# Reading mutations in a minibinder for a mushroom CENP-V/GFA protein

The surface this binder covers combines exposed β-strands, neighboring loops and a short stretch of helix, with leucines and phenylalanines lying among charged side chains. It belongs to a CENP-V/GFA domain-containing protein from Agaricus bisporus.

Target sequence: MTEGKTRDTTTVRRGSCLCQAVKYEVRGDPLTFRVCHCVNCRKATGSAFMSNGFFLKTQVHVVEGGDKMKAYRDNDTESEIPVDRRFCTNCGSNVFMNSAEPEAEKKFIIICLGTLDEKVSWQPKTQLFPHEQRHWVAGINTLVTPKSKL

Starting binder, 84 residues: GLKELKAEFKALQQELLEKAEPEKKEKIKEMIAHFDAKPEYTENDLIYLFEFADETPLYNLQKLMFRIGRTAIFVVGAQERLRQ

Here is the predicted structure of the unmutated complex.
Amino acid sequence: MTEGKTRDTTTVRRGSCLCQAVKYEVRGDPLTFRVCHCVNCRKATGSAFMSNGFFLKTQVHVVEGGDKMKAYRDNDTESEIPVDRRFCTNCGSNVFMNSAEPEAEKKFIIICLGTLDEKVSWQPKTQLFPHEQRHWVAGINTLVTPKSKL
Amino acid sequence: GLKELKAEFKALQQELLEKAEPEKKEKIKEMIAHFDAKPEYTENDLIYLFEFADETPLYNLQKLMFRIGRTAIFVVGAQERLRQ
């Protein structure tokens, strides 16, 4: 389950957008898993951060709804490299992100890991732009959890 | 060209080494040595760079790390085209 000595290269996992119009499969474990705190990732997901699974392009296969996605070219990054943020046009789910640079785009792809349908044991290895982290994120684990009601 | 791309890659690696905190320099030297030992770079060397970045977080130098990664990708792409 961990990324100890050997990455899994064979297990197929599935993901989808909120409305199910877009479906994909990913084979094996990510090359890395990173959390991004930058303002653009927060705005793109409407969340405190984006959970980025980095994969070889060959690990990811869009099974359904590829024509239902559009790319938003995000030129306003702290890096010099624009990214394409790929989202479902029906429900707005951000499913993929890739570098706008053609050589990088043909080799690598990022899955927005919130779109995985299956639970995984993966842990983030590091974080991007930690200085932009929302201050309250560190306290989430100490919040009171309401009891279920019957 | 390929020669110019490799020169840029090596210059960026040297800039990273010079700017990094002292405790990170040994890992950066290992990364540089990895590439210096190879006449050609492959997709596995790009994967090696992902692993290097994970093991050697350089938060104040993320932009430089992105440029190093991009330039390595360009070297691999240029090599692939020359094999045509």
């Amino acid at each position: 389950m961990t990324e100890g000595k050997t990455r899994d290269t064979t297990t197929v996992r599935r993901g989808s957008c909120l409305c199910q119009a877009v479906k994909y499969e990913v084979r094996g474990d990510p090359l890395t898993f990173r959390v991004c705190h930058c303002v653009n990732c927060r705005k793109a997901t409407g969340s405190a951060f984006m959970s980025n699974g980095f994969f070889l392009k060959t690990q990811v296969h869009v099974v359904e709804g590829g024509d239902k996605m559009k790319a938003y070219r995000d030129n306003d990054t702290e890096s010099e490299i624009p990214v394409d943020r790929r989202f479902c046009t029906n429900c707005g789910s951000n499913v993929f992100m890739n570098s706008a640079e053609p050589e990088a785009e043909k080799k690598f792809i990022i899955i927005c890991l919130g779109t995985l349908d299956e639970k995984v044991s993966w842990q983030p290895k590091t974080q991007l732009f930690p200085h932009e982290q929302r201050h309250w994120v560190a306290g989430i684990n100490t919040l009171v959890t309401p009891k279920s009601k019957l | 060209g390929l020669k110019e791309l490799k020169a840029e890659f090596k210059a960026l690696q040297q800039e990273l080494l010079e700017k990094a905190e002292p405790e990170k320099k040994e890992k950066i030297k290992e990364m540089i040595a990895h590439f210096d030992a190879k006449p050609e770079y492959t997709e596995n060397d790009l994967i090696y760079l992902f692993e290097f970045a994970d093991e050697t977080p350089l938060y104040n130098l993320q932009k430089l790390m992105f440029r190093i990664g991009r330039t390595a990708i360009f070297v691999v792409g240029a090599q692939e085209r020359l094999r045509q």

The binder docks through its third and fourth helices and the loop between them. All structures and binding outcomes here come from computation, not experiment. Each design is made from, and compared with, the best so far, called the parent. Residues belong to the binder unless marked as the target's.

## E51D and R81L

What follows from shortening an acid in helix 3 and replacing an arginine in helix 4 with leucine?

Prediction: The design underperforms in silico and is set aside. D51 gains a salt bridge to target R7, and E43 gains one to target K107. However, L81 cannot keep arginine's bridge to target E103, and F50 loses its backbone hydrogen bond to target R34. New charge pairs do not guarantee a net gain.

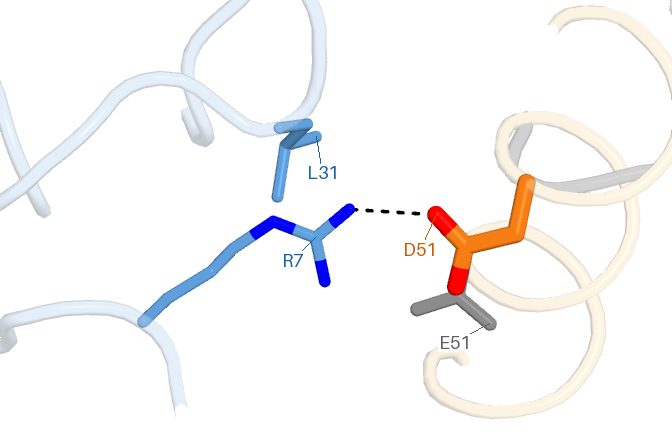
E51D beside target R7 and L31, with the old side chain gray, the new one orange and target residues blue. These views use one predicted model apiece and draw its polar contacts as dashes; only those that persist from model to model count as bonds in the text.

## E43P, Y59E, Q62I and I73M

How does the binder respond when four contacting residues change together?

Prediction: It is far less likely to bind, by the model, and the parent stays. The original residues rest against target L56, Q127, L128, P130 and the patch around F108, whereas the variant cannot be placed reliably. Proline may disturb helix 3, but no single mutation can be blamed.

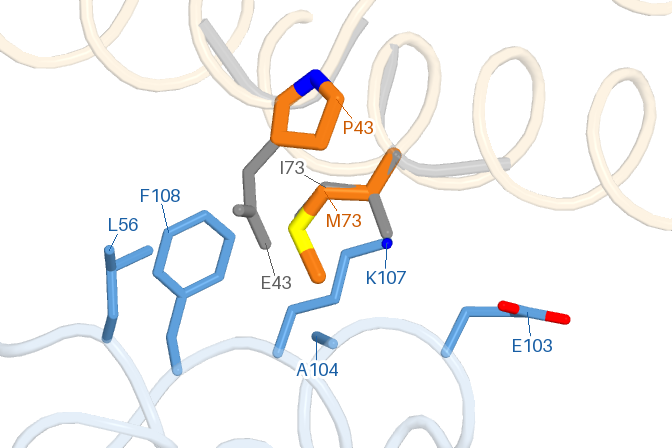
I73M and E43P, overlaid on the parent's pose, with target L56, E103, A104 and F108.

## K63H

Does it matter whether position 63, in helix 4, holds lysine or histidine?

Prediction: K63H is predicted to be tolerated, with no real change, and is not kept. A salt bridge to target E80 gives way to a glancing contact with target E78, suggesting that this bridge contributes little.

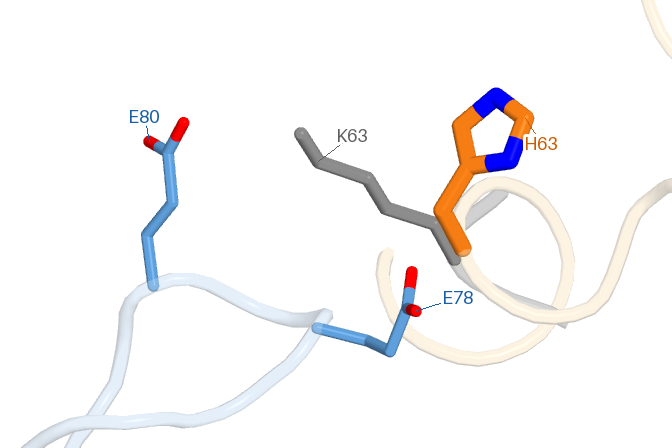
K63H with target E78 and E80.

## Y59F

What happens when the loop tyrosine loses its hydroxyl?

Prediction: Y59F is expected to hurt severely and is dropped. Y59 lies against target Q127 and P130, while the phenylalanine variant has no dependable binding mode. This position may prefer a polar group, though those packing contacts do not explain so large an effect.

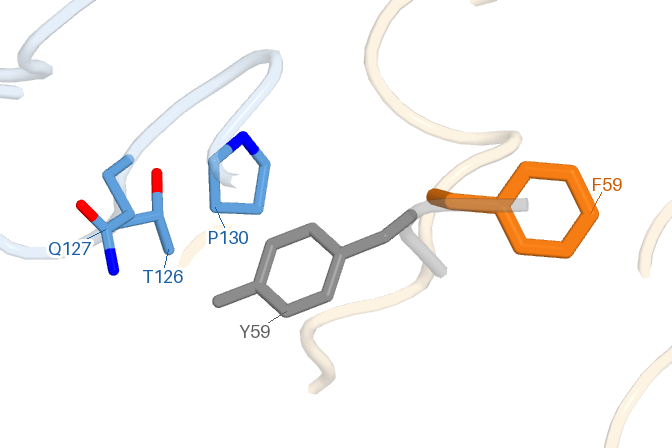
Y59F with target T126, Q127 and P130.

## K63F, R70I, I73N and E80Y

What if helix 4 trades three charges for greasier side chains, and an isoleucine for asparagine?

Prediction: The combination is predicted to be highly damaging, so the parent remains. K63 and E80 originally pair with target E80 and K107, R70 leans on target I81, and I73 meets target E103, A104 and F108. No convincing complex forms afterward, perhaps because both charge pairing and nonpolar packing suffer.

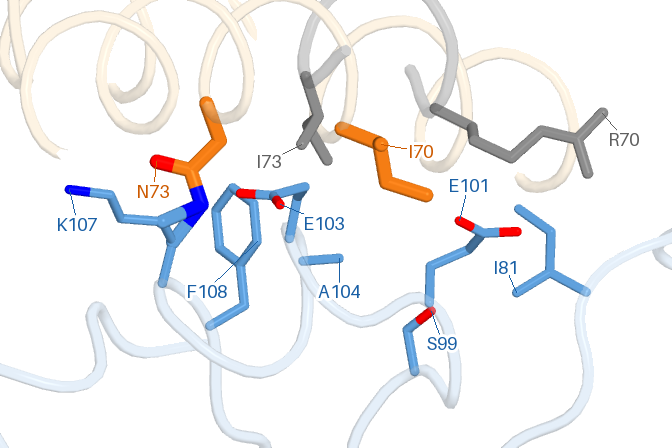
I73N and R70I with target I81, E103, A104 and F108.

## G77S

What does a small side chain do in place of this helix 4 glycine?

Prediction: G77S outperforms the parent in silico and is carried forward. Glycine only grazes target E103, whereas serine packs against it and forms a hydrogen bond. The added contact may explain the gain, and replacing flexible glycine may also steady the helix.

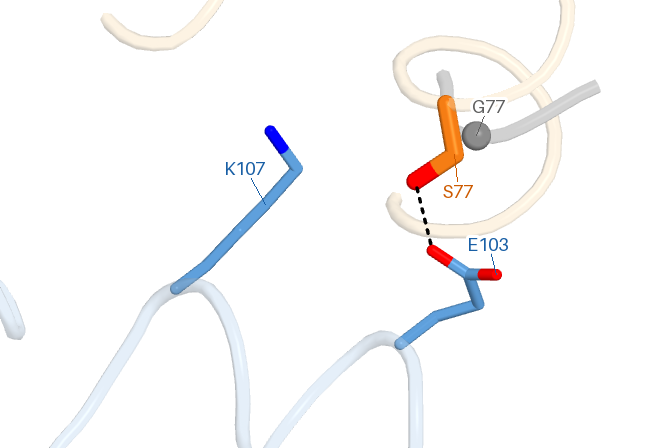
G77S with target E103 and K107.

## Y59F and E80A

With S77 in place, how does phenylalanine in the loop fare alongside alanine in helix 4?

Prediction: Binding becomes much less likely, by the model, and neither mutation is kept. The parent's Y59 touches target P130 and its E80 pairs with target K107, but the variant's placement is uncertain. Since Y59F was severe alone, the cost of E80A remains unknown.

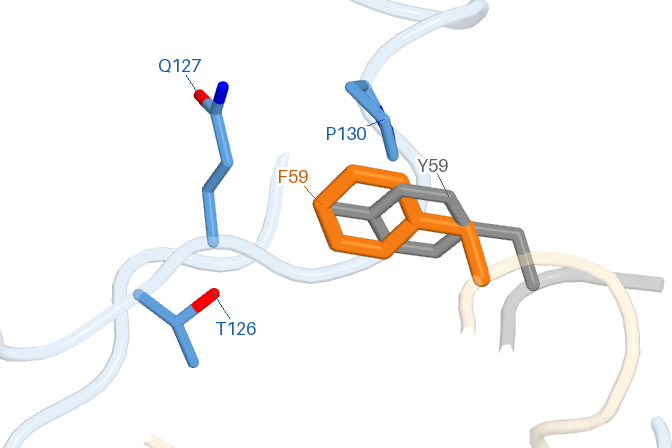
Y59F near target T126, Q127 and P130.

## I47Y, Y59S, Q62A and R81K

What comes of a larger residue in helix 3 and smaller ones in the loop and helix 4?

Prediction: This design underperforms badly in silico and is discarded. Y47 retains contact with target L31, reaches target R7 and hydrogen-bonds to target Q59. Yet S59 lets go of target P130, and F50 loses its contacts with target R34 and F54. K81 still pairs with target E103 but approaches the like-charged target K106. Position 62 has no stable contact either way. The bulkier Y47 might displace F50, although nothing isolates that effect.

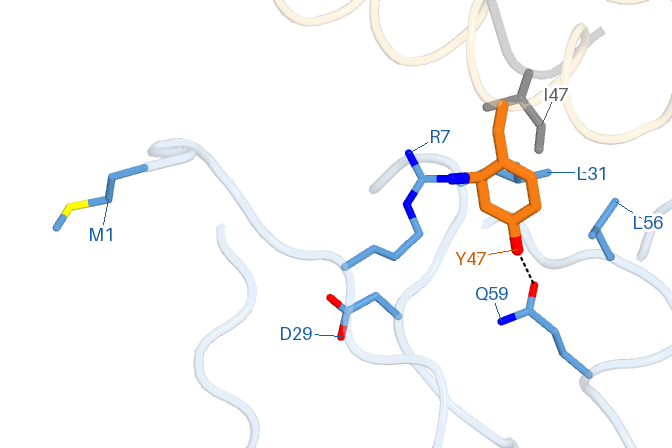
I47Y with target R7, L31, L56 and Q59.

## E51L, E55A, Y59F and F74V

How does removing two helix 3 acids, the loop hydroxyl and a helix 4 ring play out?

Prediction: These mutations are expected to hurt greatly, and the parent stands. Beforehand, E51 bonds to target T2 and R7, E55 brushes target T2, Y59 meets target P130, and F74 covers target E101 and E103. Afterward, no trustworthy pose emerges. Y59F alone could account for that.

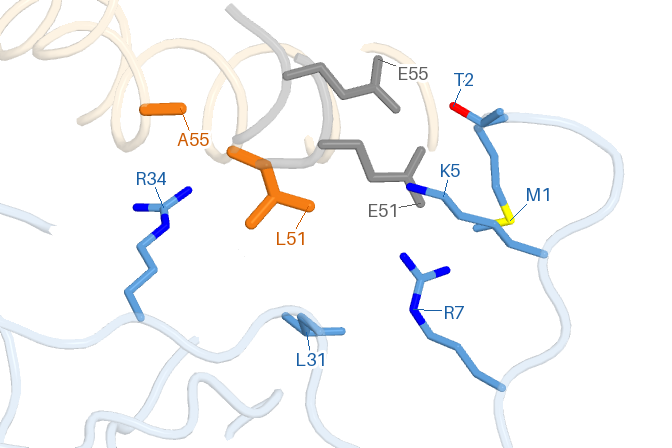
E51L and E55A, overlaid on the parent's pose, with target T2, K5 and R7.

## D54T

What is the effect of exchanging this helix 3 aspartate for threonine?

Prediction: D54T is predicted to be severely damaging and is rejected. D54 hydrogen-bonds to target T32, forms a salt bridge with target R34 and rests against target K125. With threonine, the binder finds no clear docking position. A neutral, branched side chain probably cannot do the carboxylate's job.

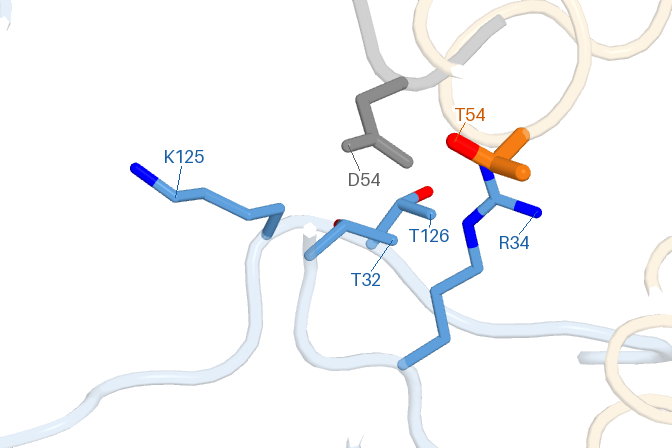
D54T, overlaid on the parent's pose, with target T32, R34 and K125.

## E51Y and F66S

What if helix 3 gains an aromatic ring while helix 4 gives one up?

Prediction: By the model, this variant is far less likely to bind, so it goes no further. In the parent, E51 engages target T2 and R7, and F66 lies along target E78 and S79. The variant has no reliable pose. Lost packing at position 66 is a plausible cause, but E51Y may contribute.

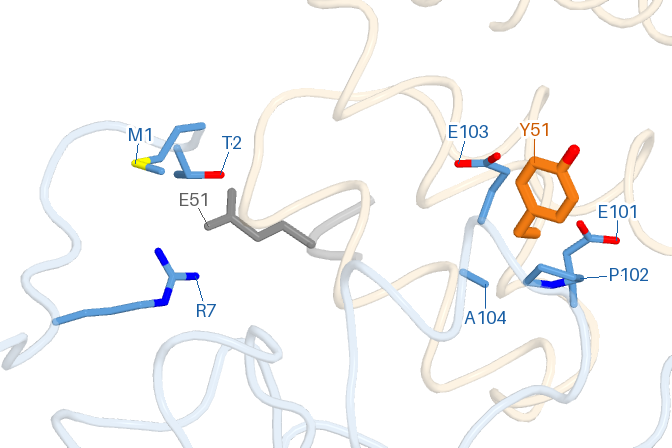
E51Y, overlaid on the parent's pose, with target residues including M1, T2 and R7.

## F74K and R81K

How do two lysines fare toward the end of helix 4?

Prediction: The pair is expected to help, and this design becomes the parent. K74 only skims target E103, where phenylalanine packed against target E101 and E103. Position 81 loses its salt bridge to target E103, and S77 its hydrogen bond. Elsewhere, F50 gains packing with target R34, while Y59 hydrogen-bonds to target T126 and touches target Q127. The local losses do not explain the benefit, which may come from the binder settling differently.

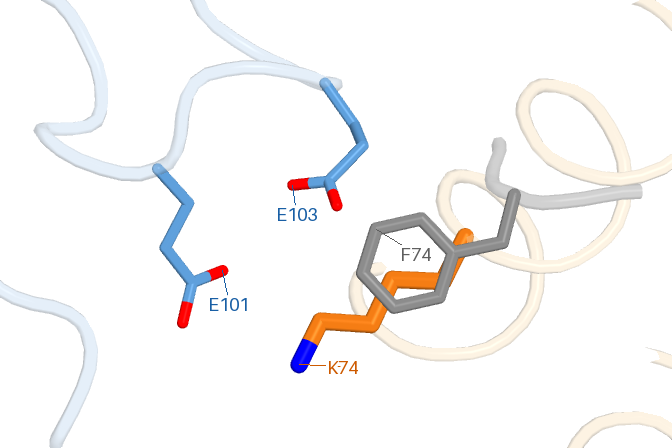
F74K with target E101 and E103.

## G69H

What happens when another helix 4 glycine gains a side chain, this time histidine?

Prediction: G69H underperforms in silico, so glycine stays. Neither residue makes lasting contact with the target. L46 gains packing against target K107, but F50 loses it with target R34 and F66 with target I81, suggesting an indirect effect.

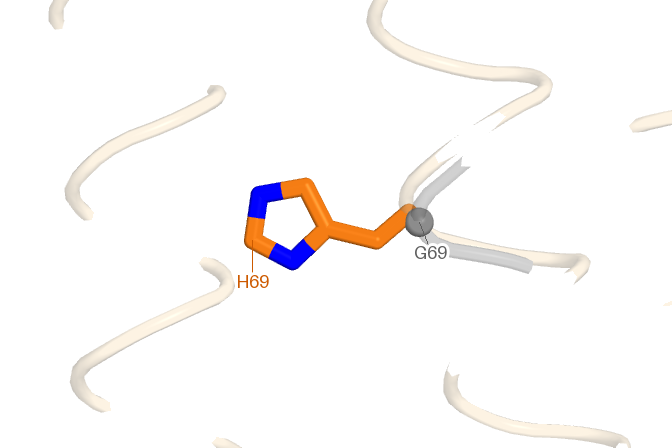
G69H, with no target residue near enough to draw.

## D54E and Q62W

What do a longer acid in helix 3 and a tryptophan in helix 4 bring?

Prediction: Together they are predicted to be very damaging, and both are dropped. E54 still contacts target T32 and K125 but loses the bridge to target R34, from which F50 also disengages. Q62 hydrogen-bonds to the backbone of target Q127 and F129 and touches target L128; W62 instead lies against target E78 and S79. Precise polar geometry seems to matter, though the two effects cannot be separated.

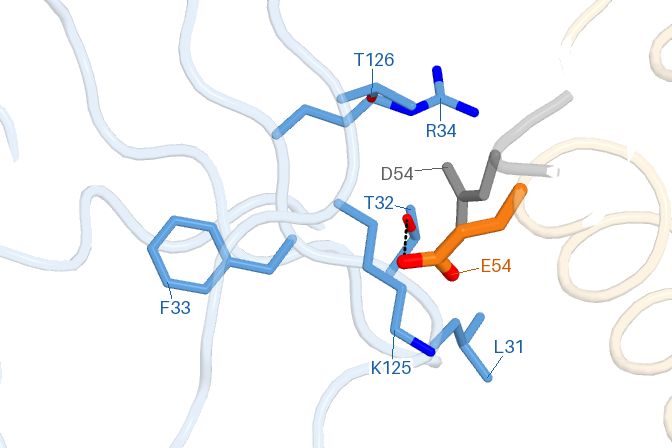
D54E with target T32, R34 and K125.

## E51K and F66L

How does a charge reversal in helix 3 combine with a smaller hydrophobic residue in helix 4?

Prediction: The mutations are expected to hurt and are not retained. Position 51 has no persistent contact before or after. F66 spans target S79, I81, L128 and F129, while leucine reaches only target S79. The broad ring probably fills this space better.

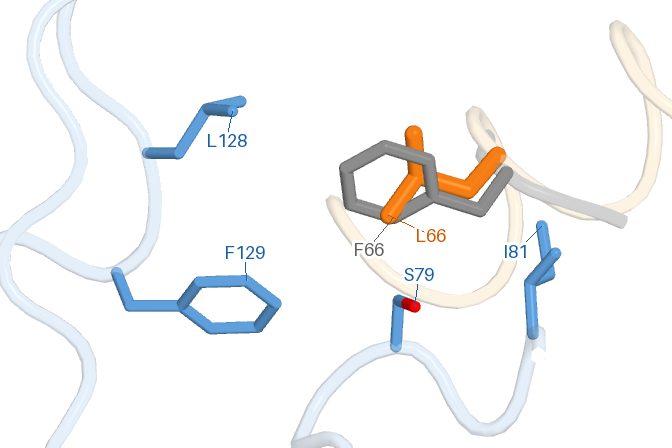
F66L with target S79, I81, L128 and F129.

## I28V, A37S, E43L and Y59D

What results from two helix 2 mutations, a leucine in helix 3 and an aspartate in the loop?

Prediction: The set is predicted to be advantageous, and all four enter the parent. Positions 28 and 37 make no stable target contact. L43 keeps contact with target L56 and adds target F108, a nonpolar pair that should suit leucine. D59 holds on to target P130 but releases target T126 and Q127, and R67 gains a salt bridge to target E80. No mutation can take sole credit, but position 59 evidently need not be aromatic here.

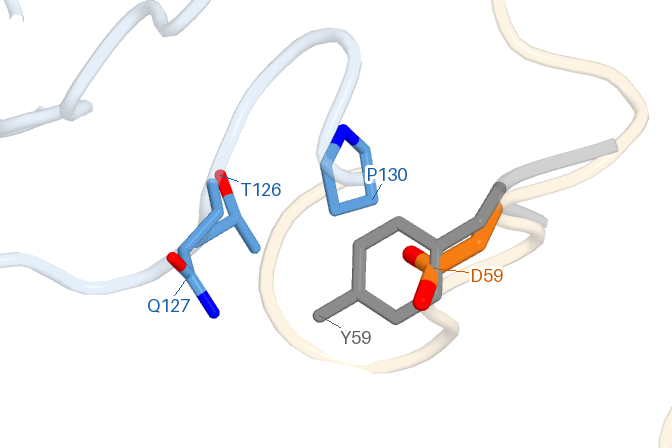
Y59D with target T126, Q127 and P130.

## A11K, E51D, D59S and N60D

What if the loop's acid moves along by one residue, with further mutations in helices 1 and 3?

Prediction: The design is about as likely to bind, by the model, and the parent is retained. D51 gains bridges to target K5 and R7, while S59 barely reaches target P130. Positions 11 and 60 stay unengaged. As in the earlier E51D design, F50 loses its backbone hydrogen bond to target R34, possibly offsetting the gains.

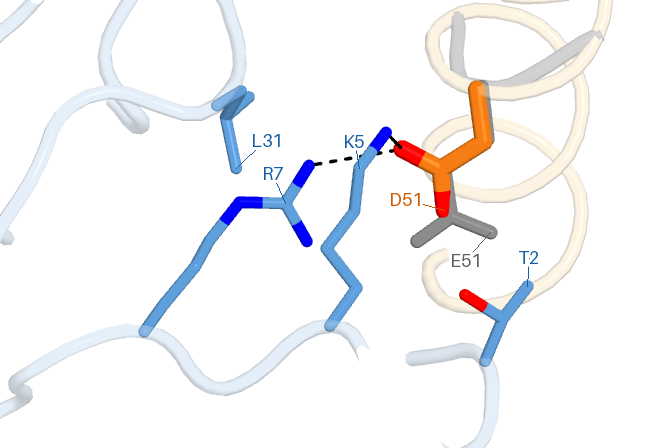
E51D with target T2, K5, R7 and L31.

## Q14K and R67Q

Does it matter if helix 1 gains a positive charge and helix 4 loses one?

Prediction: In silico, the design underperforms and is left behind. Position 14 has no steady partner on the target either way. Q67 loses arginine's bridge to target E80, Q62 loses its bond to the target Q127 backbone, and F66 slips off target I81 and L128. R67 may help hold its neighbors in place.

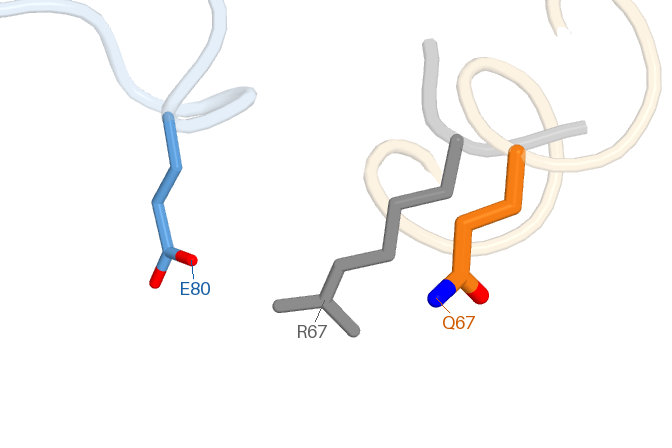
R67Q with target E80.

## The resulting binder

The best design combines I28V, A37S, E43L, Y59D, F74K, G77S and R81K. It far outperforms the starting binder in silico, and its interface is modelled with confidence.

Final sequence: GLKELKAEFKALQQELLEKAEPEKKEKVKEMIAHFDSKPEYTLNDLIYLFEFADETPLDNLQKLMFRIGRTAIKVVSAQEKLRQ

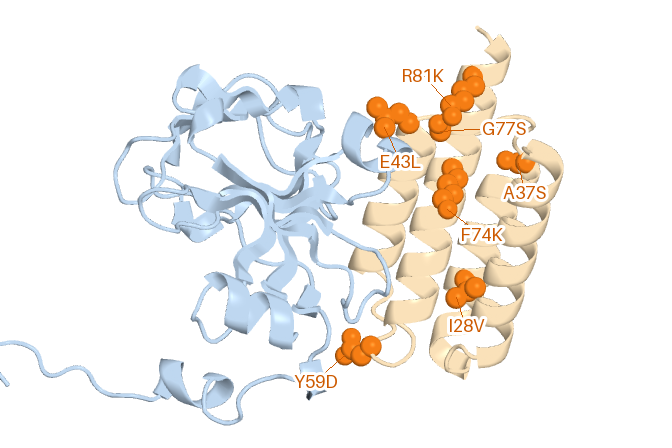
The final complex, with the target pale blue, the binder pale orange and side chains that differ from the start as orange spheres.

## What this target wants from a binder

On helix 3, the predictions favor a hydrophobic face, with L43, L46, I47 and F50 covering target L31, F54, L56 and F108. Beside it they favor aspartate at position 54, engaging target T32 and R34.

On helix 4, they favor glutamine at 62 for backbone hydrogen bonds, a broad ring at 66 between the target's loops, and arginine at 67 opposite target E80. The best design also keeps R70 against target I81 and E101, I73 against target A104 and F108, and E80 paired with target K107. Serine is preferred to glycine at 77.

The clearest things to avoid are threonine at 54, phenylalanine at 59 and, less severely, histidine at 69, each predicted to hurt on its own. Position 59 accepts small polar residues in some combinations. Shrinking F66 or neutralizing R67 also looks unfavorable, though that evidence comes from paired mutations. Extra salt bridges near the target's N-terminus bring no predicted net gain in the designs that add them.